Q: The target is a PqqD family protein from Roseobacteraceae: MARLLRQNEWLDVRQLEGQIFLIDEEGGRIHHLNETASALWRLLDTPATRKEVVAEFRFLFPEEDPVRLKSAIKGLLRDLVETGILKKSERQPPD

The starting nanobody, numbered sequentially along its chain, is: QVQLQESGGGLVQPGGSLRLSCAASGTTISDYSMGWYRQAPGKERELVASISNPWYISYAESVEGRFTISRDNVKNTLYLQMNSLKPEDTAMYYCRDKDSDSWGQGTQVTVSS

Modelled complex:
Amino acid sequence: MARLLRQNEWLDVRQLEGQIFLIDEEGGRIHHLNETASALWRLLDTPATRKEVVAEFRFLFPEEDPVRLKSAIKGLLRDLVETGILKKSERQPPD
Amino acid sequence: QVQLQESGGGLVQPGGSLRLSCAASGTTISDYSMGWYRQAPGKERELVASISNPWYISYAESVEGRFTISRDNVKNTLYLQMNSLKPEDTAMYYCRDKDSDSWGQGTQVTVSS
């Protein structure tokens, strides 16, 4: 079963000029997302698999090298999960 | 194997500025997941700033607004600009490549009047 990625809803979210800042008071950290990463964050307002996220970014950036784009997005998602900005959950089977 | 070399540390007065550099070399550094850590005497090493270039940056709350992490992809060099320095910023600062779990040898920053 593919795992779903979703936003960590316990963070304070601030937005300035298309960039998102996430404040983790308990962990004592401030996270800055650029415009591309902010778009990724907003995309995950609806939980999605890693594969679905990569597919969406392929549509948004069709001129980028697909191998490099896939690798870059997977790395970013891994970092965001590791730092607690995103969470993973098991996806329910469709039936 | 990634090899990391820090520089730019030194003695500075409170309110001063320093810019740390970390020159990186190696065939495994392509994804740019790197960070600056610091360790004061008698304390645990703490993550000061992290970067997944160019999308994501994280700071410890204690340095937010005063420190800026950045990366020069042409020079393959990671930077930490440190402004408004305080005595509590005194520590050995280390650069780390998170993917290879490689560390530099460190550069000392001392903030004292």

A: Every structure and binding outcome here comes from prediction, and nothing has been measured.

Q: The binder's Pro54, in CDR2, makes a backbone hydrogen bond to the target's Asn34. With P54S, which way would binding move?

A: Upward, the prediction says, so the edit is kept. Ser54 hardly reaches Asn34, but the binder's Trp55 gains packing on the target's Ile73, and Tyr56 on Leu76 and Asp79. Removing proline's rigid ring may let the loop settle against that helix.

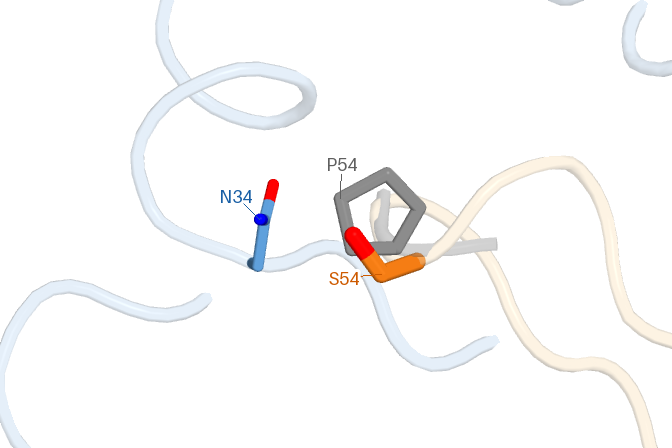
P54S near Asn34, with the old side chain gray, the new one orange and target residues blue. In every panel, a dashed line is a polar contact in that particular model; some don't hold up in repeat predictions, and the text doesn't count them.

Q: In CDR2, Ser52 hydrogen-bonds to the target's Asp79. Tyr56 bonds to His31 and Thr83 and packs broadly, including on Leu33, Leu76, Leu80 and Ile85. Does S52T/Y56I improve affinity?

A: Yes, predicted affinity improves, and both edits carry forward. Thr52 only packs on Asp79, which trades bonds with binder residues 52 and 33 for one with Asn53. Ile56 packs on Leu33, Asp79, Leu80 and Ile85. An aliphatic side chain plausibly suits this largely hydrophobic patch, though neither edit can be credited alone.

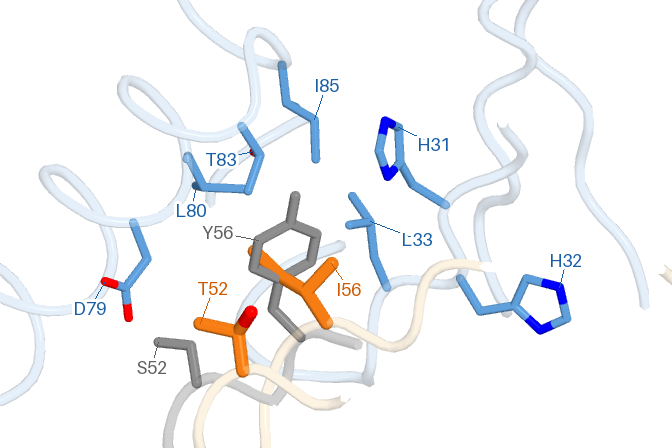
S52T/Y56I beside the target's Leu33, Asp79, Leu80 and Ile85.

Q: Ser54 now has a backbone bond to the target's Asn34, and Ser58, also in CDR2, bonds to His31. Is S54G/S58G stronger or weaker?

A: Weaker, as modelled. Both glycines make only glancing contact. The lost bonds and a floppier loop could each contribute.

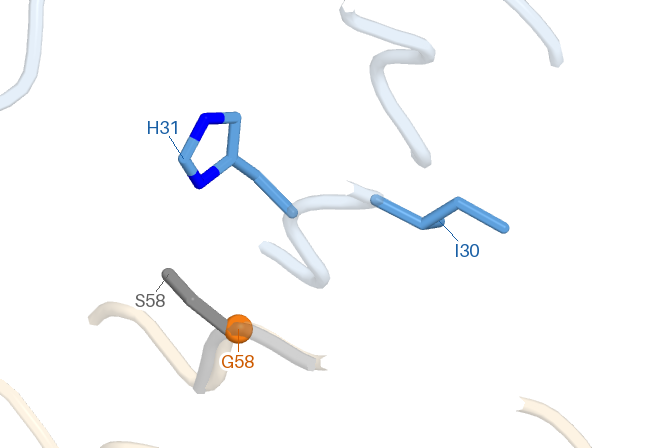
S58G beside the target's Ile30 and His31.

Q: Ile56 rests on the target's hydrophobic patch, while CDR2's Tyr59 pairs backbones with Ile30 and packs on His32. With I56V/Y59W, is binding tightened or loosened?

A: Loosened, by the look of the prediction. Trp59 adds packing on the target's Phe21 and Ile30, but Val56 retains only Leu33, and the bonds from binder residues 53 and 54 disappear. Valine may be too short for the patch.

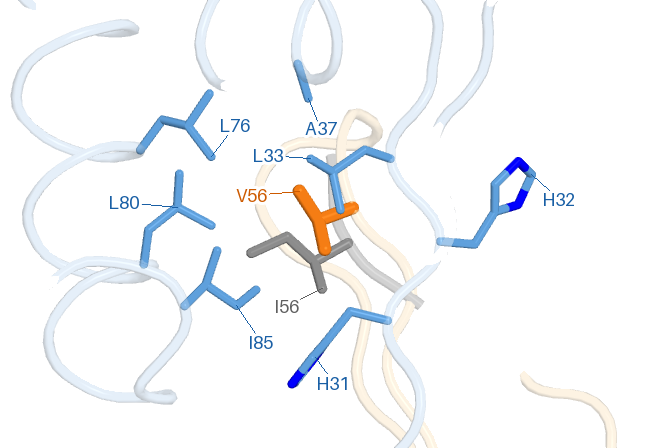
I56V among the target's Leu33, Leu76, Leu80 and Ile85.

Q: In CDR2, Asn53 bonds to the target's Asp79. Trp55 pairs backbones with Asn34 and packs on it, Gly75, Leu76 and Asp79. If the working design acquires N53G/W55G, where does binding go?

A: Upward, most likely, and both edits join the working design. The glycines scarcely touch the target, and Ile56 loses Ile85, but Thr52 and Ser54 now bond to Asp79, with Ser54 also packing on Leu76. Less bulk and more backbone freedom may let these neighbors approach the helix.

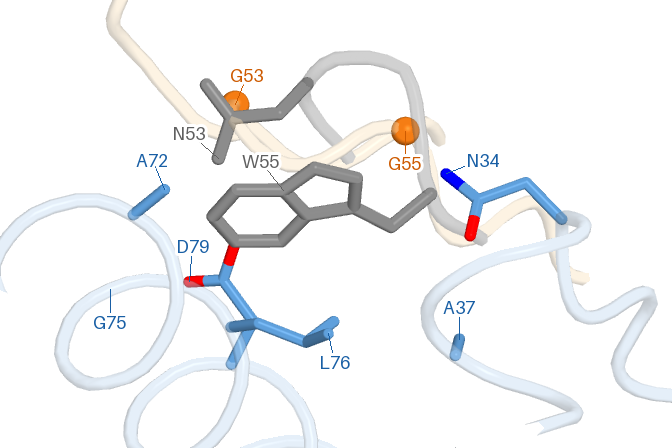
N53G/W55G near the target's Asn34, Gly75, Leu76 and Asp79.

Q: Ile29 and Asp31, in the binder's CDR1, have no lasting target contact. Does I29V/D31E improve affinity?

A: No, computed affinity is steady, so the pair is not adopted. The new residues also stay off the interface.

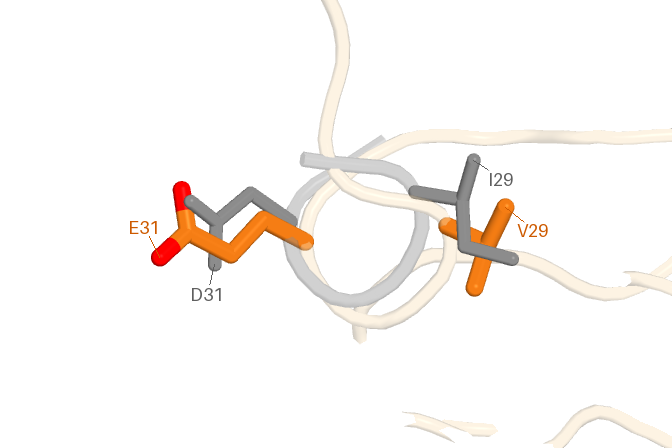
I29V/D31E, with no target residue near enough to draw.

Q: The binder's Thr28, also in CDR1, makes no regular contact. Is T28I stronger or weaker?

A: Neither; the predictions are about equal, and threonine stays. Isoleucine finds no target surface to pack against.

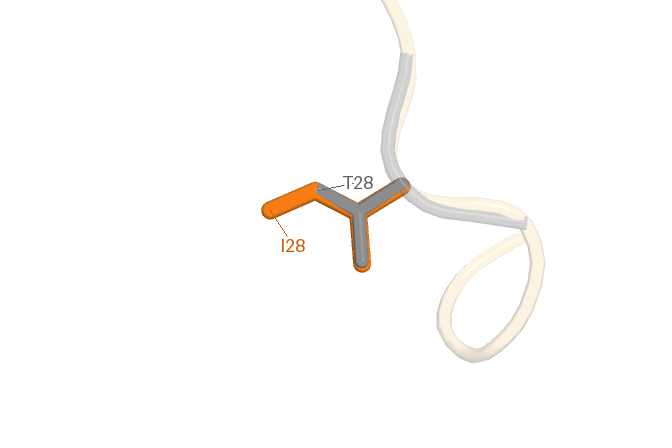
T28I, with no target residue in drawing range.

Q: CDR3's Asp99 forms a salt bridge with the target's Arg78 in the starting design, but has no steady partner in the working design. Does D99T tighten or loosen binding?

A: Seemingly neither, in the model, and aspartate stays. Thr99 has no stable contact either. With the bridge already gone, the charge probably contributes little.

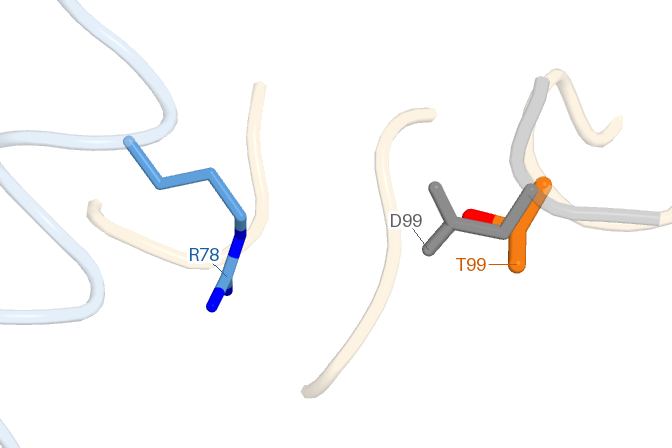
D99T near the target's Arg78.

Q: Tyr59 still pairs with the target's Ile30 and packs on His32. Which way would Y59L move binding?

A: Probably nowhere; the prediction stays flat, and tyrosine is retained. Leu59 loses the His32 packing but keeps the backbone bond, suggesting that the aromatic ring is dispensable.

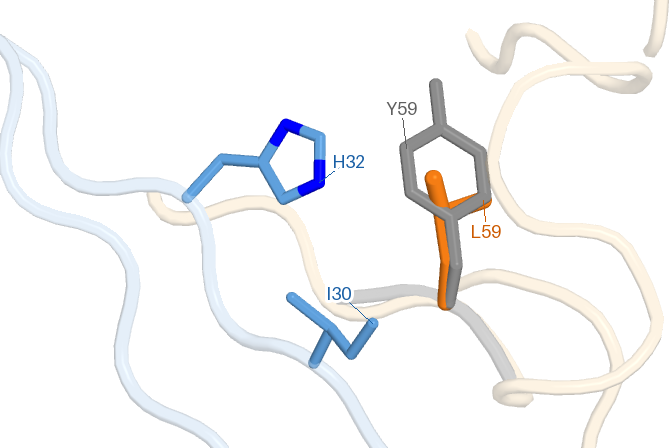
Y59L beside the target's Ile30 and His32.

Q: Ser54 bonds to the target's Asn34 and Asp79 and packs on Leu76. Ile56 now packs on Leu33, Leu76 and Leu80. Does S54D/I56V improve affinity?

A: No, predicted affinity drops sharply. Asp54 bonds to Leu76's backbone but loses the Asp79 bonds and puts a negative charge beside that acid. Val56 reaches only Leu80. Repulsion and thinner packing probably add up.

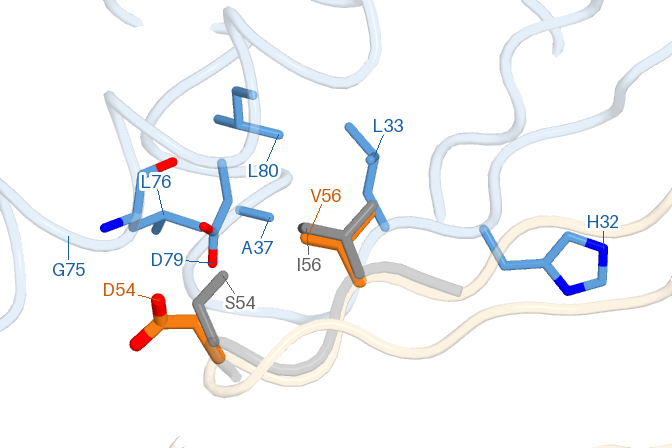
S54D/I56V near the target's Leu33, Leu76, Asp79 and Leu80.

Q: CDR1's Ser33 just grazes the target's Asp79, while Thr52 bonds to it and packs on it. Is S33R/T52S stronger or weaker?

A: Weaker, by prediction. Arg33 forms no lasting contact despite the nearby acid, and Ser52 keeps both of threonine's interactions. The contacts don't explain the drop.

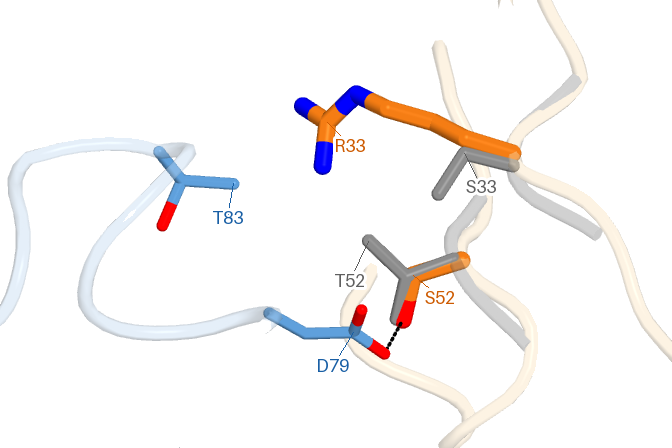
S33R/T52S near the target's Asp79 and Thr83.

Q: Thr52 holds the target's Asp79, and Ser58 holds His31. With T52R/S58N, is binding tightened or loosened?

A: Greatly loosened, by the look of the model, which finds no reliable way to dock the binder. Arginine could complement Asp79's charge, but these larger side chains may not fit where small hydroxyl groups do.

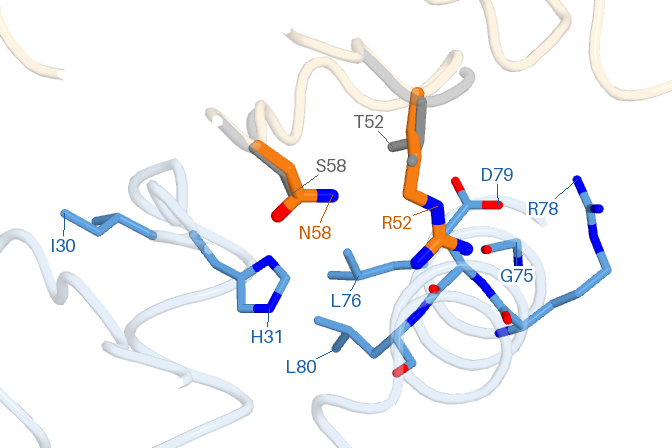
T52R/S58N overlaid on the working design's pose, near the target's His31 and Asp79.

Q: CDR2's Ile57 pairs backbones with the target's His32, as Tyr59 does with Ile30. Where would I57D/Y59L take binding?

A: Downward, the prediction says. Both pairings survive and Gly55 adds one with Asn34, but Thr52's bond to Asp79 and Ser54's backbone bonds vanish. Since Y59L alone is neutral, Asp57 is the likelier cause, perhaps because aspartate favors strand geometry less than isoleucine does.

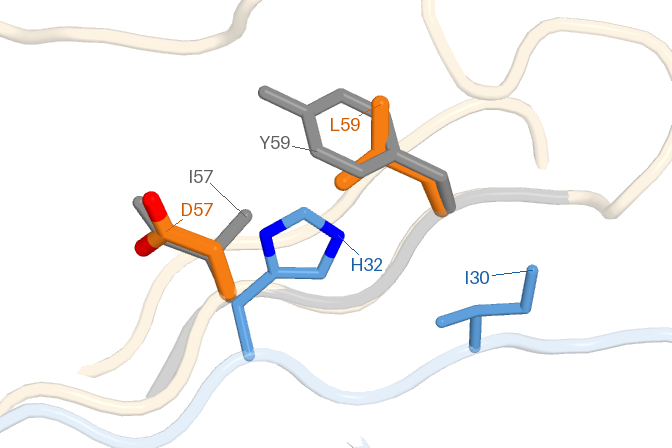
I57D/Y59L beside the target's Ile30 and His32.

Q: Thr52 bonds to the target's Asp79, and Tyr59's ring lies on His32. Does T52N/Y59S improve affinity?

A: No, modelled affinity drops. Asn52 packs on Asp79 without bonding, Ser59 keeps only its backbone pairing, and the binder's framework Glu64 loses its bond to His32. Either edit could be responsible.

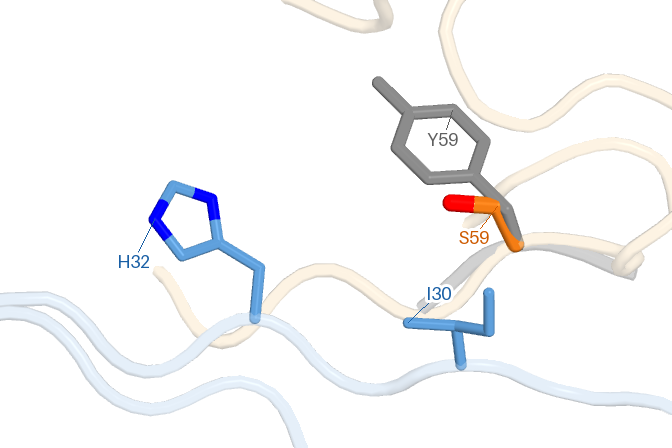
Y59S beside the target's Ile30 and His32.

Q: Ser54 bonds to the target's Asp79 through both side chain and backbone. Is S54D alone stronger or weaker?

A: Weaker, as computed. Asp54 keeps the backbone bonds to Asn34 and Asp79 and adds a bond to Leu76's backbone. But a carboxylate now replaces the hydroxyl donor beside Asp79, so repulsion probably outweighs that gain.

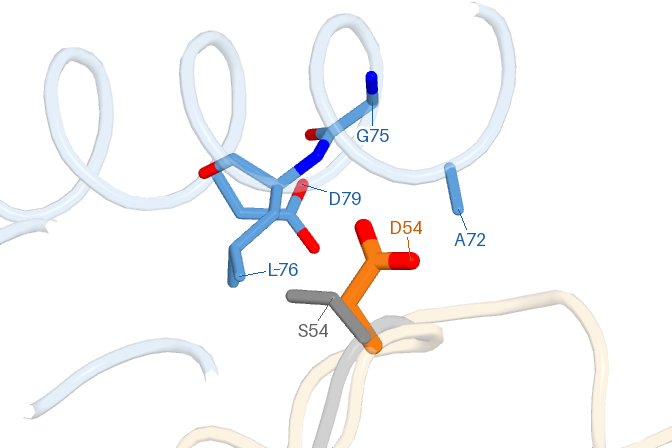
S54D near the target's Gly75, Leu76 and Asp79.

Q: Ser54 links the target's Asn34 and Asp79, and Ser58 bonds to His31. Does S54P/S58V tighten or loosen binding?

A: It loosens greatly in the prediction, with no dependable binding position. Proline lacks a backbone NH and may not suit the glycine-rich turn, while valine has no hydroxyl for His31. Their effects can't be separated.

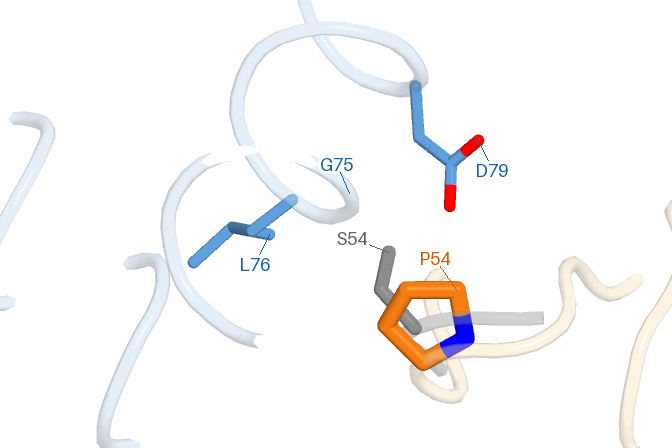
S54P overlaid on the working design's pose, near the target's Gly75, Leu76 and Asp79.

Q: Ile56 covers the target's Leu33, Leu76 and Leu80, and Ser58 meets His31. With I56P/S58K, which way would binding move?

A: Far downward, most likely; the computed placement is too uncertain to read contacts from. Proline may distort the binder's pairing strand, and lysine may crowd His31.

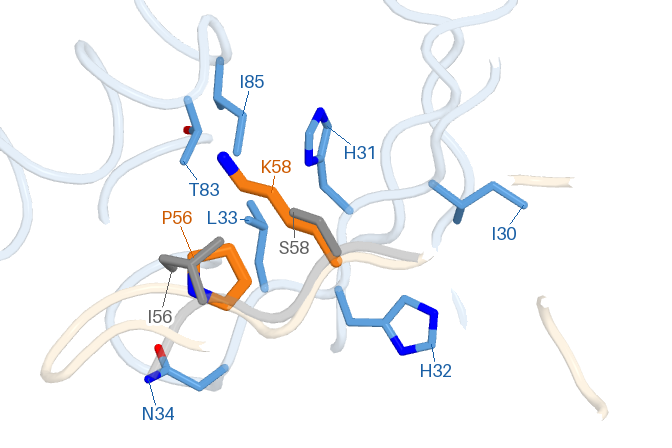
I56P/S58K overlaid on the working design's pose, near the target's His31, His32 and Leu33.

Q: Ser54 sits against the target's Asp79, and Ile56 against its three leucines. Does S54D/I56L improve affinity?

A: No, predicted affinity falls steeply, and the binder shifts position. Asp54 again brings like charges together, while Leu56 trades Leu33 and Leu76 for Thr83 and Ile85, keeping Leu80. The fall exceeds that of S54D alone, suggesting that isoleucine's shape matters as well as its hydrophobicity.

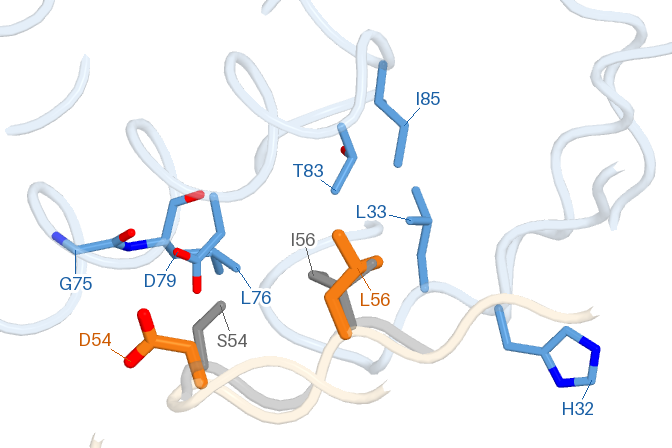
S54D/I56L near the target's Leu33, Leu76, Asp79, Thr83 and Ile85.

Q: Which design is best overall?

A: The one carrying S52T/N53G/P54S/W55G/Y56I, predicted to bind far better than the start, with a confidently modelled interface: QVQLQESGGGLVQPGGSLRLSCAASGTTISDYSMGWYRQAPGKERELVASITGSGIISYAESVEGRFTISRDNVKNTLYLQMNSLKPEDTAMYYCRDKDSDSWGQGTQVTVSS

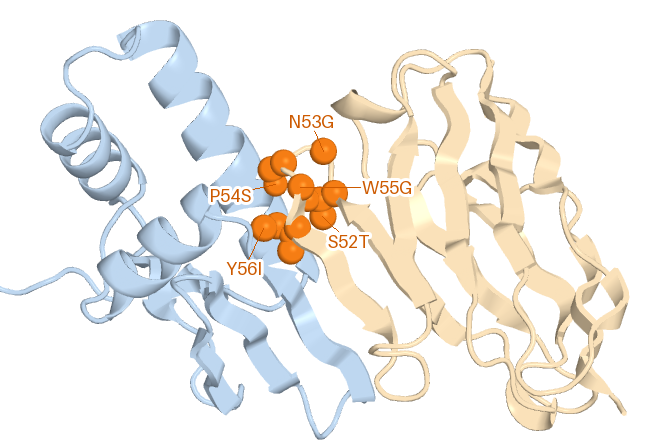
The final complex, target pale blue and binder pale orange, with side chains that differ from the start as orange spheres.

Q: What does this target want from a binder?

A: The predictions favor an interface built on CDR2. Small hydroxyl side chains, Thr52 and Ser54, engage the target's Asp79, with the glycine pair at 53 and 55 apparently giving them room. Ile56 covers the target's Leu33, Leu76 and Leu80, and Ser58 bonds to His31.

The binder's Ile57 and Tyr59 pair backbones with the target's His32 and Ile30, and leucine is tolerated at 59. From the framework, Leu47 meets the target's Arg29, Glu61 meets Gly28, and Glu64 meets Ile30 and His32.

The clearest thing to avoid is a negative charge at binder position 54. On evidence from paired edits, the predictions also disfavor larger residues at 52, proline at 54, aspartate at 57, and replacing Ile56 or Ser58. Edits at 28, 29, 31 and 99, which lack steady target contacts, make little predicted difference.